Designing a nanobody against the TipAS antibiotic-recognition domain

The target is the TipAS antibiotic-recognition domain protein from Micrococcales.

Target sequence: MSRADWAAAKQNLDDVEHALVEAFTQGVKPGSAEANALADWHRASLFYFDVTPAKHVILARGYVEDARFTEHYEKLAEGLAPWLRDIITENARAYGVNPETVTWG

Starting nanobody, numbered sequentially along its chain: EVQLVESGGGLVQAGGSLRLSCAASGRTLYLVAVGWFRQAPGKERTFVARIKLSDGSTYYADSVKGRFTISRDNAKNTVYLQMNSLKPEDTAIYYCAAGEMPLTDEPYYYWGQGTQVTVSS

The two are predicted to dock like this:
Amino acid sequence: MSRADWAAAKQNLDDVEHALVEAFTQGVKPGSAEANALADWHRASLFYFDVTPAKHVILARGYVEDARFTEHYEKLAEGLAPWLRDIITENARAYGVNPETVTWG
Amino acid sequence: EVQLVESGGGLVQAGGSLRLSCAASGRTLYLVAVGWFRQAPGKERTFVARIKLSDGSTYYADSVKGRFTISRDNAKNTVYLQMNSLKPEDTAIYYCAAGEMPLTDEPYYYWGQGTQVTVSS
């Protein structure tokens, strides 16, 4: 991975995180068309993981359960981490995934 | 909390080969890339090679290009460094390192304990 590739990926992730904070602050609800579009964009920003909607649900659990990731999202906005998990979970349902039975592989 | 463990180091004659392993365990889902670094006695740690975990693309330091190959075992959570045509100047402690996005501004946050490679003339 080049320094330019890392910087571009970091910038794209910063951009989607800004949009997530804006949507959260405006009261966008999990499962809405806006939330689904943001969840898709966030999933695409993780392209280094080859992330399916099912895998995205598993990663999202860590945003609430892993203190380092929770601190990252909560510094952006209080309550963002559980809301982000929720929009990812509802987006996966829209793809036909059962979030309660997902496995990594 | 990711743990990286290197293995495969040892003593080898110039012109010989070694294969190093970097085994990752713990919460590995967020890792982006694995790199190899080396540190000779009294010198700074320097980059050797890295592989991206999503697509397997590689990058090498000029000093090892054509002699070293980094690879990933799809069936294991392990990255390898195949070292061929070894020279005495390759003598160093070899470290593997990995990083997470978005938590770091750099790709290498977790480091193994290192494995010694000694190349005799």

All structures and binding outcomes here are computational predictions, not measurements.

What does Met101→Phe/Asp105→Met, in the binder's CDR3 loop, do to the starting design? Predicted affinity falls sharply. Met101 originally rests against the target's Trp6, Ala9, Leu13 and Tyr48, while Asp105 forms a salt bridge with target Lys10. The candidate has no reliably modelled pose. A rigid ring may fit poorly where flexible methionine sat, and the charge pair is forfeited, but either could be responsible.

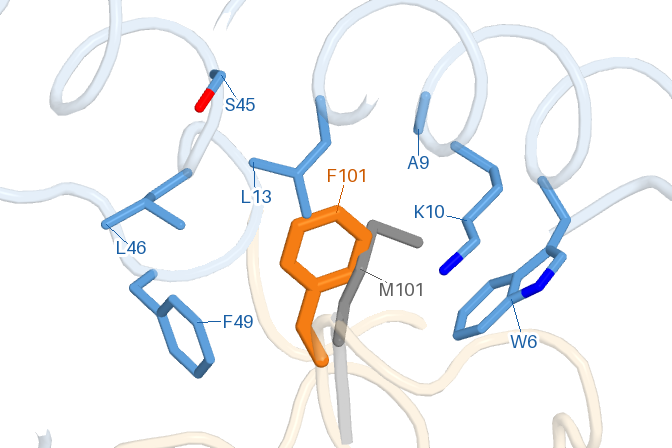
Met101→Phe laid onto the earlier design's pose near target Trp6, Ala9 and Leu13, with the old side chain gray, the new one orange and target residues blue. These views use one predicted model apiece and draw its polar contacts as dashes; some don't hold up in repeat predictions, and the text doesn't count them.

How does Tyr59→Arg/Thr104→Arg compare with the starting design? It is predicted to be very harmful. Tyr59 in CDR2 has no lasting target contact, and Thr104 in CDR3 only grazes the target's Trp6 and Lys10. No dependable complex emerges, so repulsion between Arg104 and that lysine is only a possibility.

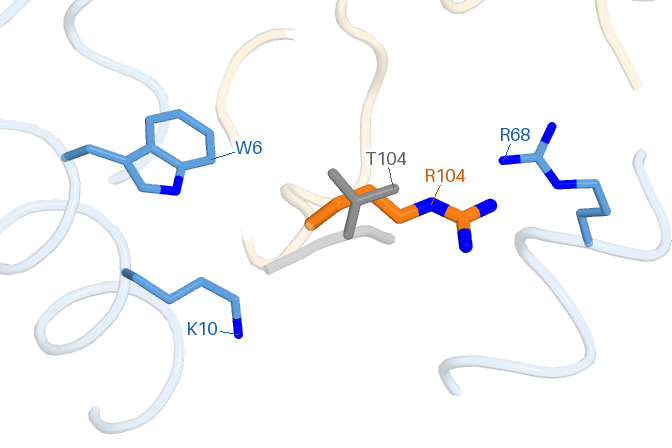
Thr104→Arg beside target Trp6, Lys10 and Arg68.

Does Tyr30→Asn/Tyr59→Val/Pro102→Ser help or hurt? It is expected to hurt badly, and the starting design remains the current lead. Tyr30 in CDR1 lies against target Leu59 and Phe69 and hydrogen-bonds to the Leu59 backbone. Pro102 in CDR3 nestles against target Leu13, Phe69 and His72. Small polar replacements probably sacrifice nonpolar contact at both sites, though the candidate's placement is uncertain.

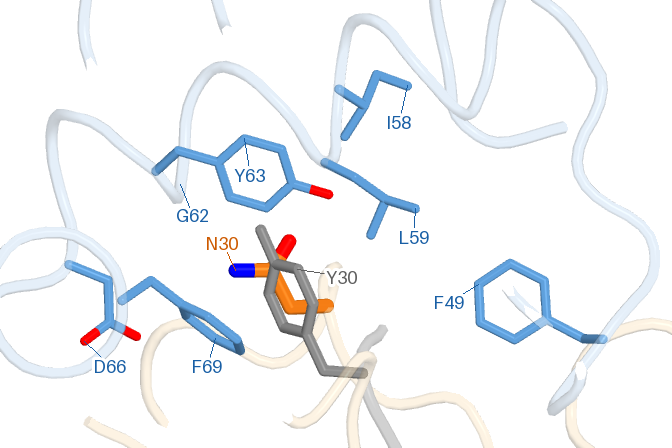
Tyr30→Asn among target Phe49, Leu59, Gly62 and Phe69.

What follows from Thr104→His/Glu106→Asp in CDR3? Predicted affinity rises, and this candidate becomes the current lead. Both old residues merely brush the target. His104 now makes a backbone hydrogen bond to target Trp6, and Asp106 forms a salt bridge with target Arg3, perhaps because the shorter side chain positions its charge better. These gains appear to outweigh the lost contact between binder Met101 and target Ala9, although neither substitution is tested alone.

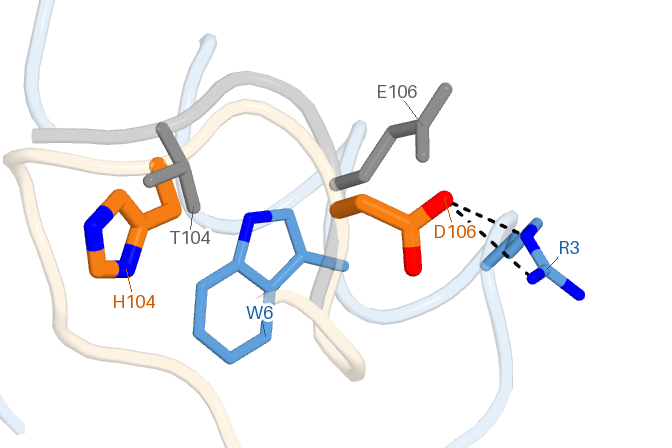
Thr104→His/Glu106→Asp with target Arg3 and Trp6.

How does the new lead respond to Tyr30→Asp/Ser54→Asp/Tyr108→Ser? Computed binding goes down steeply. In the lead, all three hydrogen-bond to the target's backbone: Tyr30 at Leu59, Ser54 of CDR2 at Tyr48, and Tyr108 of CDR3 at Met1. The candidate cannot be placed with confidence. Removing two rings and bringing carboxylates up to largely nonpolar surfaces are both plausible costs, since charged groups give up water reluctantly.

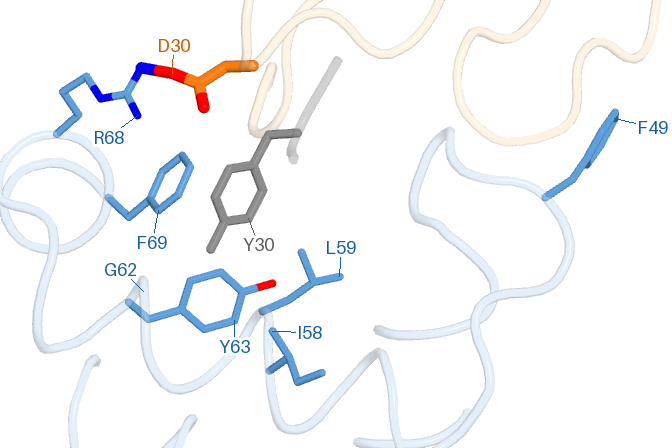
Tyr30→Asp near target Phe49, Leu59, Tyr63 and Phe69.

What about Tyr30→Asn/Gly99→Arg/Asp106→Gly? This set is predicted to destabilize the complex greatly. It removes both the Tyr30 ring and the charge that pairs with target Arg3. It also puts a long side chain at CDR3 position 99, where glycine scarcely reaches target Trp6. Without a trustworthy pose, lost contacts cannot be distinguished from crowding or a reshaped loop.

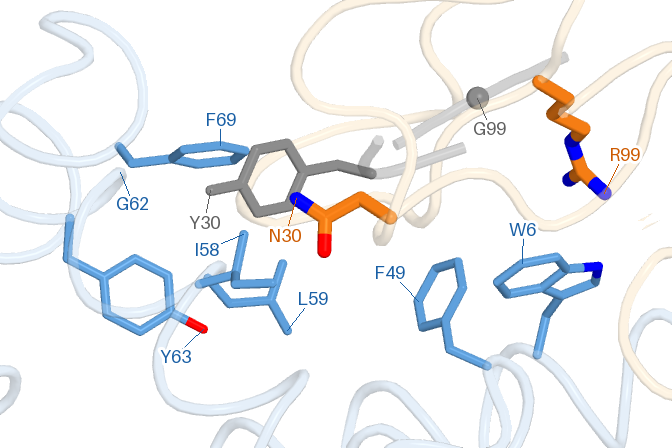
Tyr30→Asn/Gly99→Arg with target Trp6, Phe49, Leu59 and Phe69.

Which way does Leu103→Tyr/Pro107→Phe/Tyr108→Met move predicted affinity? It falls a long way. In the current lead's CDR3, Leu103 touches target Arg68 and Phe69, Pro107 sits against target Arg3 and Trp6, and Tyr108 bonds to the backbone of target Met1. No clear binding geometry is found. The new rings may be too bulky, and losing proline may loosen the loop.

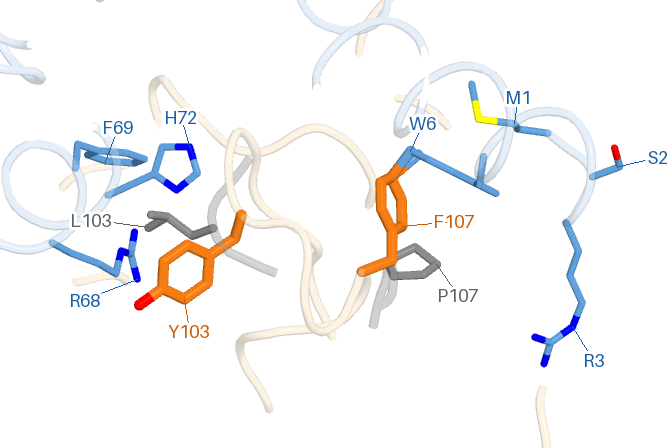
Leu103→Tyr/Pro107→Phe alongside target Arg3, Trp6, Arg68 and Phe69.

What is the effect of Arg50→Tyr/Ser54→Asn/Leu103→Ile? Computed binding goes up greatly, and all three substitutions carry forward into the current lead. Tyr50 in CDR2 contacts target Met1 as arginine did, but offers it an uncharged ring. Asn54 hydrogen-bonds to the backbone of target Phe47 instead of Tyr48, while staying against Tyr48 and Phe49. Ile103 keeps leucine's target partners, Arg68 and Phe69.

Elsewhere, the binder's Tyr30, Glu100 and Met101 gain contact with target Phe49, Phe69 and Ala9 respectively, while binder Arg27 loses its packing against target Asp66. This suggests a closer overall fit that cannot be credited to any one substitution.

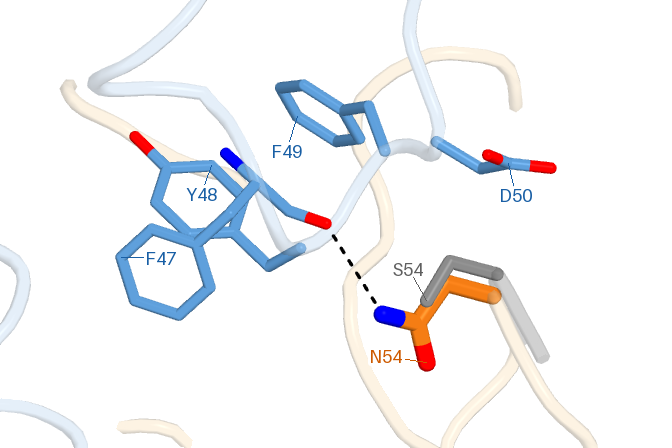
Ser54→Asn beside target Phe47, Tyr48, Phe49 and Asp50.

How does Tyr30→Phe/Asp106→Asn fare against this lead? The pair is predicted to be very harmful. Phe30 still lies against target Leu59 and Phe69, but the hydrogen bonds to the target backbone at Leu59 and Gly62 vanish, as does the contact with Phe49. Neutral Asn106 loses the salt bridge and only skims target Arg3 and Trp6. Because both shapes are nearly preserved, the hydroxyl, the negative charge or both probably matter.

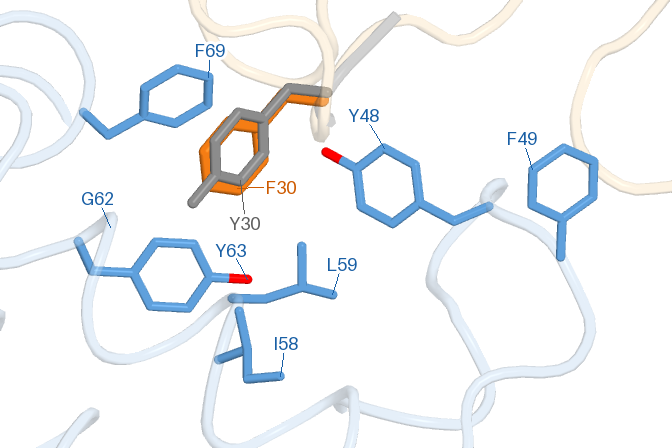
Tyr30→Phe among target Leu59, Gly62, Tyr63 and Phe69.

What happens with Tyr50→Arg/Ile103→Leu/Asp106→Glu? Predicted affinity falls heavily. These substitutions restore the starting residues facing target Met1, Arg68 and Phe69, and Arg3 respectively, and no convincing pose results. Side-chain length and branching may matter here, but the contacts do not explain why residues that gave a defined pose at the start no longer do.

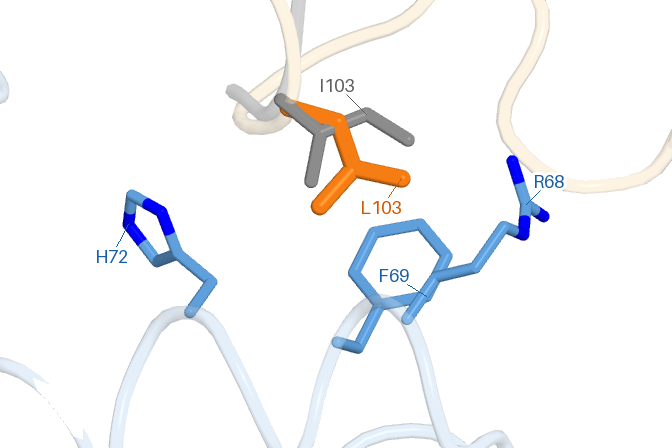
Ile103→Leu near target Arg68, Phe69 and His72.

Is Asn54→Tyr/Glu100→Phe/His104→Met expected to help or hurt? It is expected to hurt a great deal. In the current lead, Asn54 bonds to the backbone of target Phe47, Glu100 in CDR3 pairs with target Arg68, and His104 makes backbone hydrogen bonds to target Trp6 and Lys10. The new arrangement is unresolved, but phenylalanine cannot form a salt bridge, and tyrosine may be too large for position 54.

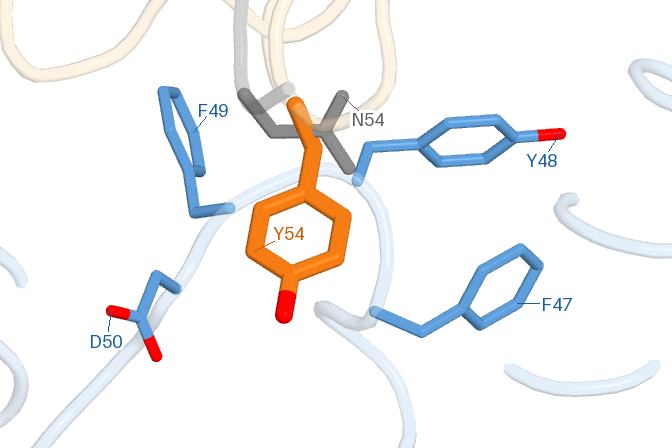
Asn54→Tyr with target Phe47, Tyr48, Phe49 and Asp50.

What does Arg27→Ile/Asn54→Asp/Glu100→Ser do to the complex? It is predicted to destabilize it severely. Arg27 in CDR1 and Glu100 form salt bridges with target Asp66 and Arg68, which their neutral replacements cannot keep. Asp54 also lacks the amide that can donate a hydrogen bond, and target Asp50 may repel it. These remain inferences, as the candidate has no well-defined pose.

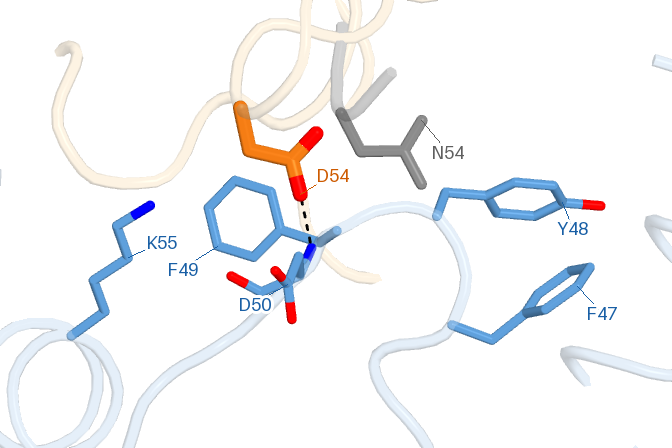
Asn54→Asp near target Phe47, Tyr48, Asp50 and Lys55.

Where does Arg27→Lys/Asn54→Gly/Asp105→Arg take computed binding? It goes far down. Arg105 gives up the salt bridge to target Lys10 but finds new ones with target Asp14 and Glu17, plus a hydrogen bond to His72. Meanwhile Lys27 hardly reaches target Asp66, Gly54 loses the bond to target Phe47, and binder Tyr30 and Val32 both lose contact with target Phe49. The new charge pairs apparently cannot offset these losses, and the effect of Arg105 alone is unknown.

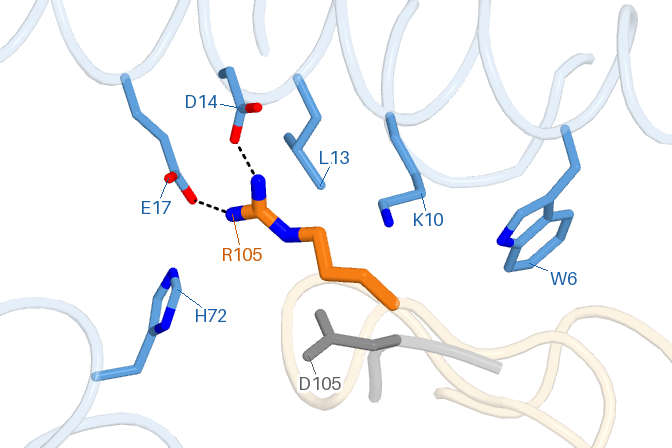
Asp105→Arg among target Lys10, Asp14, Glu17 and His72.

How does the current lead take Ala33→Gln/Pro102→Ala? Predicted affinity falls steeply. In CDR1, Gln33 turns a faint contact with target Met1 into packing and a hydrogen bond to its backbone. Binder Tyr50 gains such a bond too, while Tyr108 loses its own. Ala102 retains little of proline's contact with target Leu13, Phe69 and His72, and the backbone hydrogen bond to target Lys10 disappears. The proline ring may both fill this space and hold CDR3 in shape, though Gln33 could share the blame.

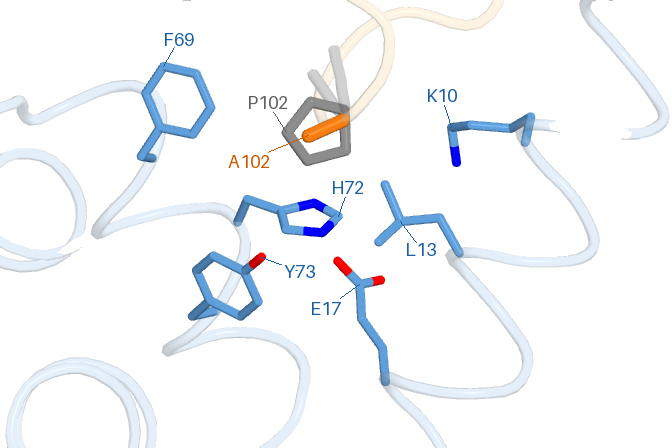
Pro102→Ala beside target Lys10, Leu13, Phe69 and His72.

What comes of Tyr30→Gly/Tyr50→Trp? The combination is predicted to be strongly harmful. Glycine has no side chain to cover target Phe49, Leu59 and Phe69 or to reach the nearby backbone, and tryptophan adds bulk next to target Met1. The binder's position becomes unreliable, plausibly through an empty space at one site or crowding at the other.

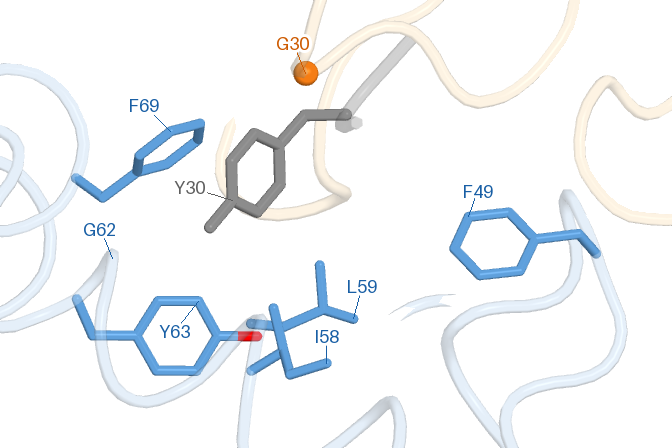
Tyr30→Gly with target Phe49, Leu59, Gly62 and Phe69.

Does Leu29→Asn/Ile103→Pro/Tyr108→Arg stabilize or destabilize the complex? It is predicted to destabilize it greatly. The current lead sets Leu29 of CDR1 against target Trp104 and Ile103 against target Arg68 and Phe69, while Tyr108 bonds to the backbone of target Met1. With no credible pose to inspect, possible causes include lost nonpolar contact, proline distorting CDR3, and added positive charge near target Arg3.

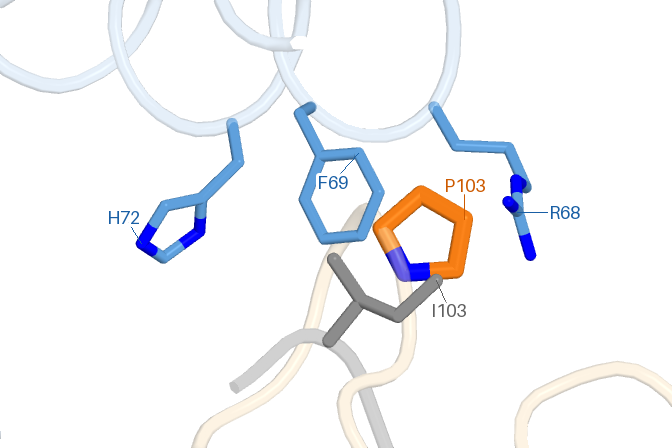
Ile103→Pro alongside target Arg68, Phe69 and His72.

How does Tyr50→Arg/Met101→Ala/Ile103→Leu compare with the current lead? Computed binding goes down sharply. Met101 spans target Trp6, Ala9, Lys10, Tyr48 and Phe49, whereas Ala101 touches only Phe47. Arg50 makes scant contact with target Met1, and binder Asn54 loses its hydrogen bond to target Phe47. Leu103 keeps its neighbours and adds target His72. Losing methionine's reach is a plausible cost, but the two reversions also appear in an earlier unfavorable candidate, so alanine cannot be singled out.

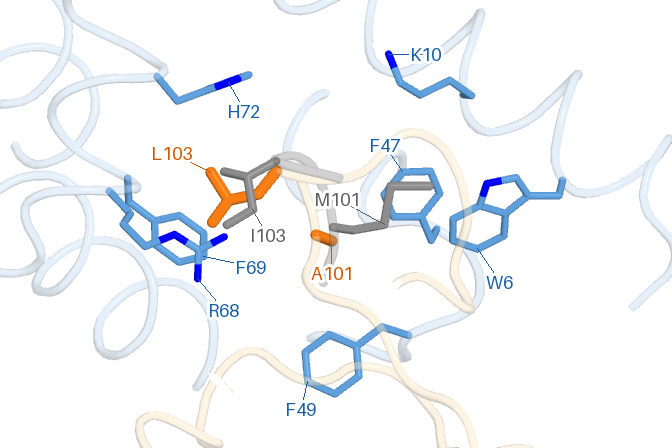
Met101→Ala/Ile103→Leu with target Trp6, Phe47, Phe49, Arg68 and Phe69.

The best design overall carries Arg50→Tyr/Ser54→Asn/Leu103→Ile/Thr104→His/Glu106→Asp, and its predicted affinity is far above that of the starting nanobody, with a confidently modelled interface.

Final sequence: EVQLVESGGGLVQAGGSLRLSCAASGRTLYLVAVGWFRQAPGKERTFVAYIKLNDGSTYYADSVKGRFTISRDNAKNTVYLQMNSLKPEDTAIYYCAAGEMPIHDDPYYYWGQGTQVTVSS

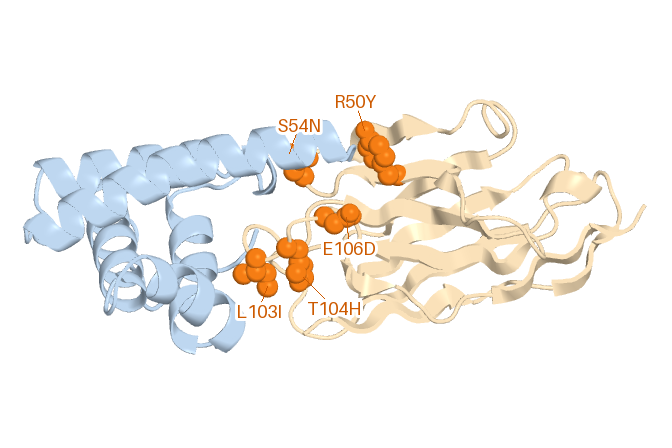
The whole final complex, with the target pale blue, the binder pale orange and the side chains that differ from the start as orange spheres.

Against this target, the predictions favor a closely fitted nonpolar core. On the binder, that means a ring with a hydroxyl at Tyr30, a long flexible side chain at Met101, a compact ring at Pro102 and a branched aliphatic residue at Ile103. Together with Val32, these cover the target's Trp6, Leu13, Tyr48, Phe49, Leu59 and Phe69. Binder Leu29 and Tyr50 extend the contact to target Trp104 and Met1.

Around that core, the predictions favor hydrogen bonds involving backbone atoms, made by binder Asn54, His104 and Tyr108, and matched charges. Binder Arg27, Glu100, Asp105 and Asp106 pair with target Asp66, Arg68, Lys10 and Arg3 respectively, and binder Tyr110 also hydrogen-bonds to Arg68.

They disfavor candidates that replace binder Tyr30, shrink Met101 or Pro102, put aromatic rings at positions 101, 103 or 107, place an acid at 54, or neutralize the paired charges. Since every candidate changes several residues at once, these preferences are better supported for the combinations than for any single position.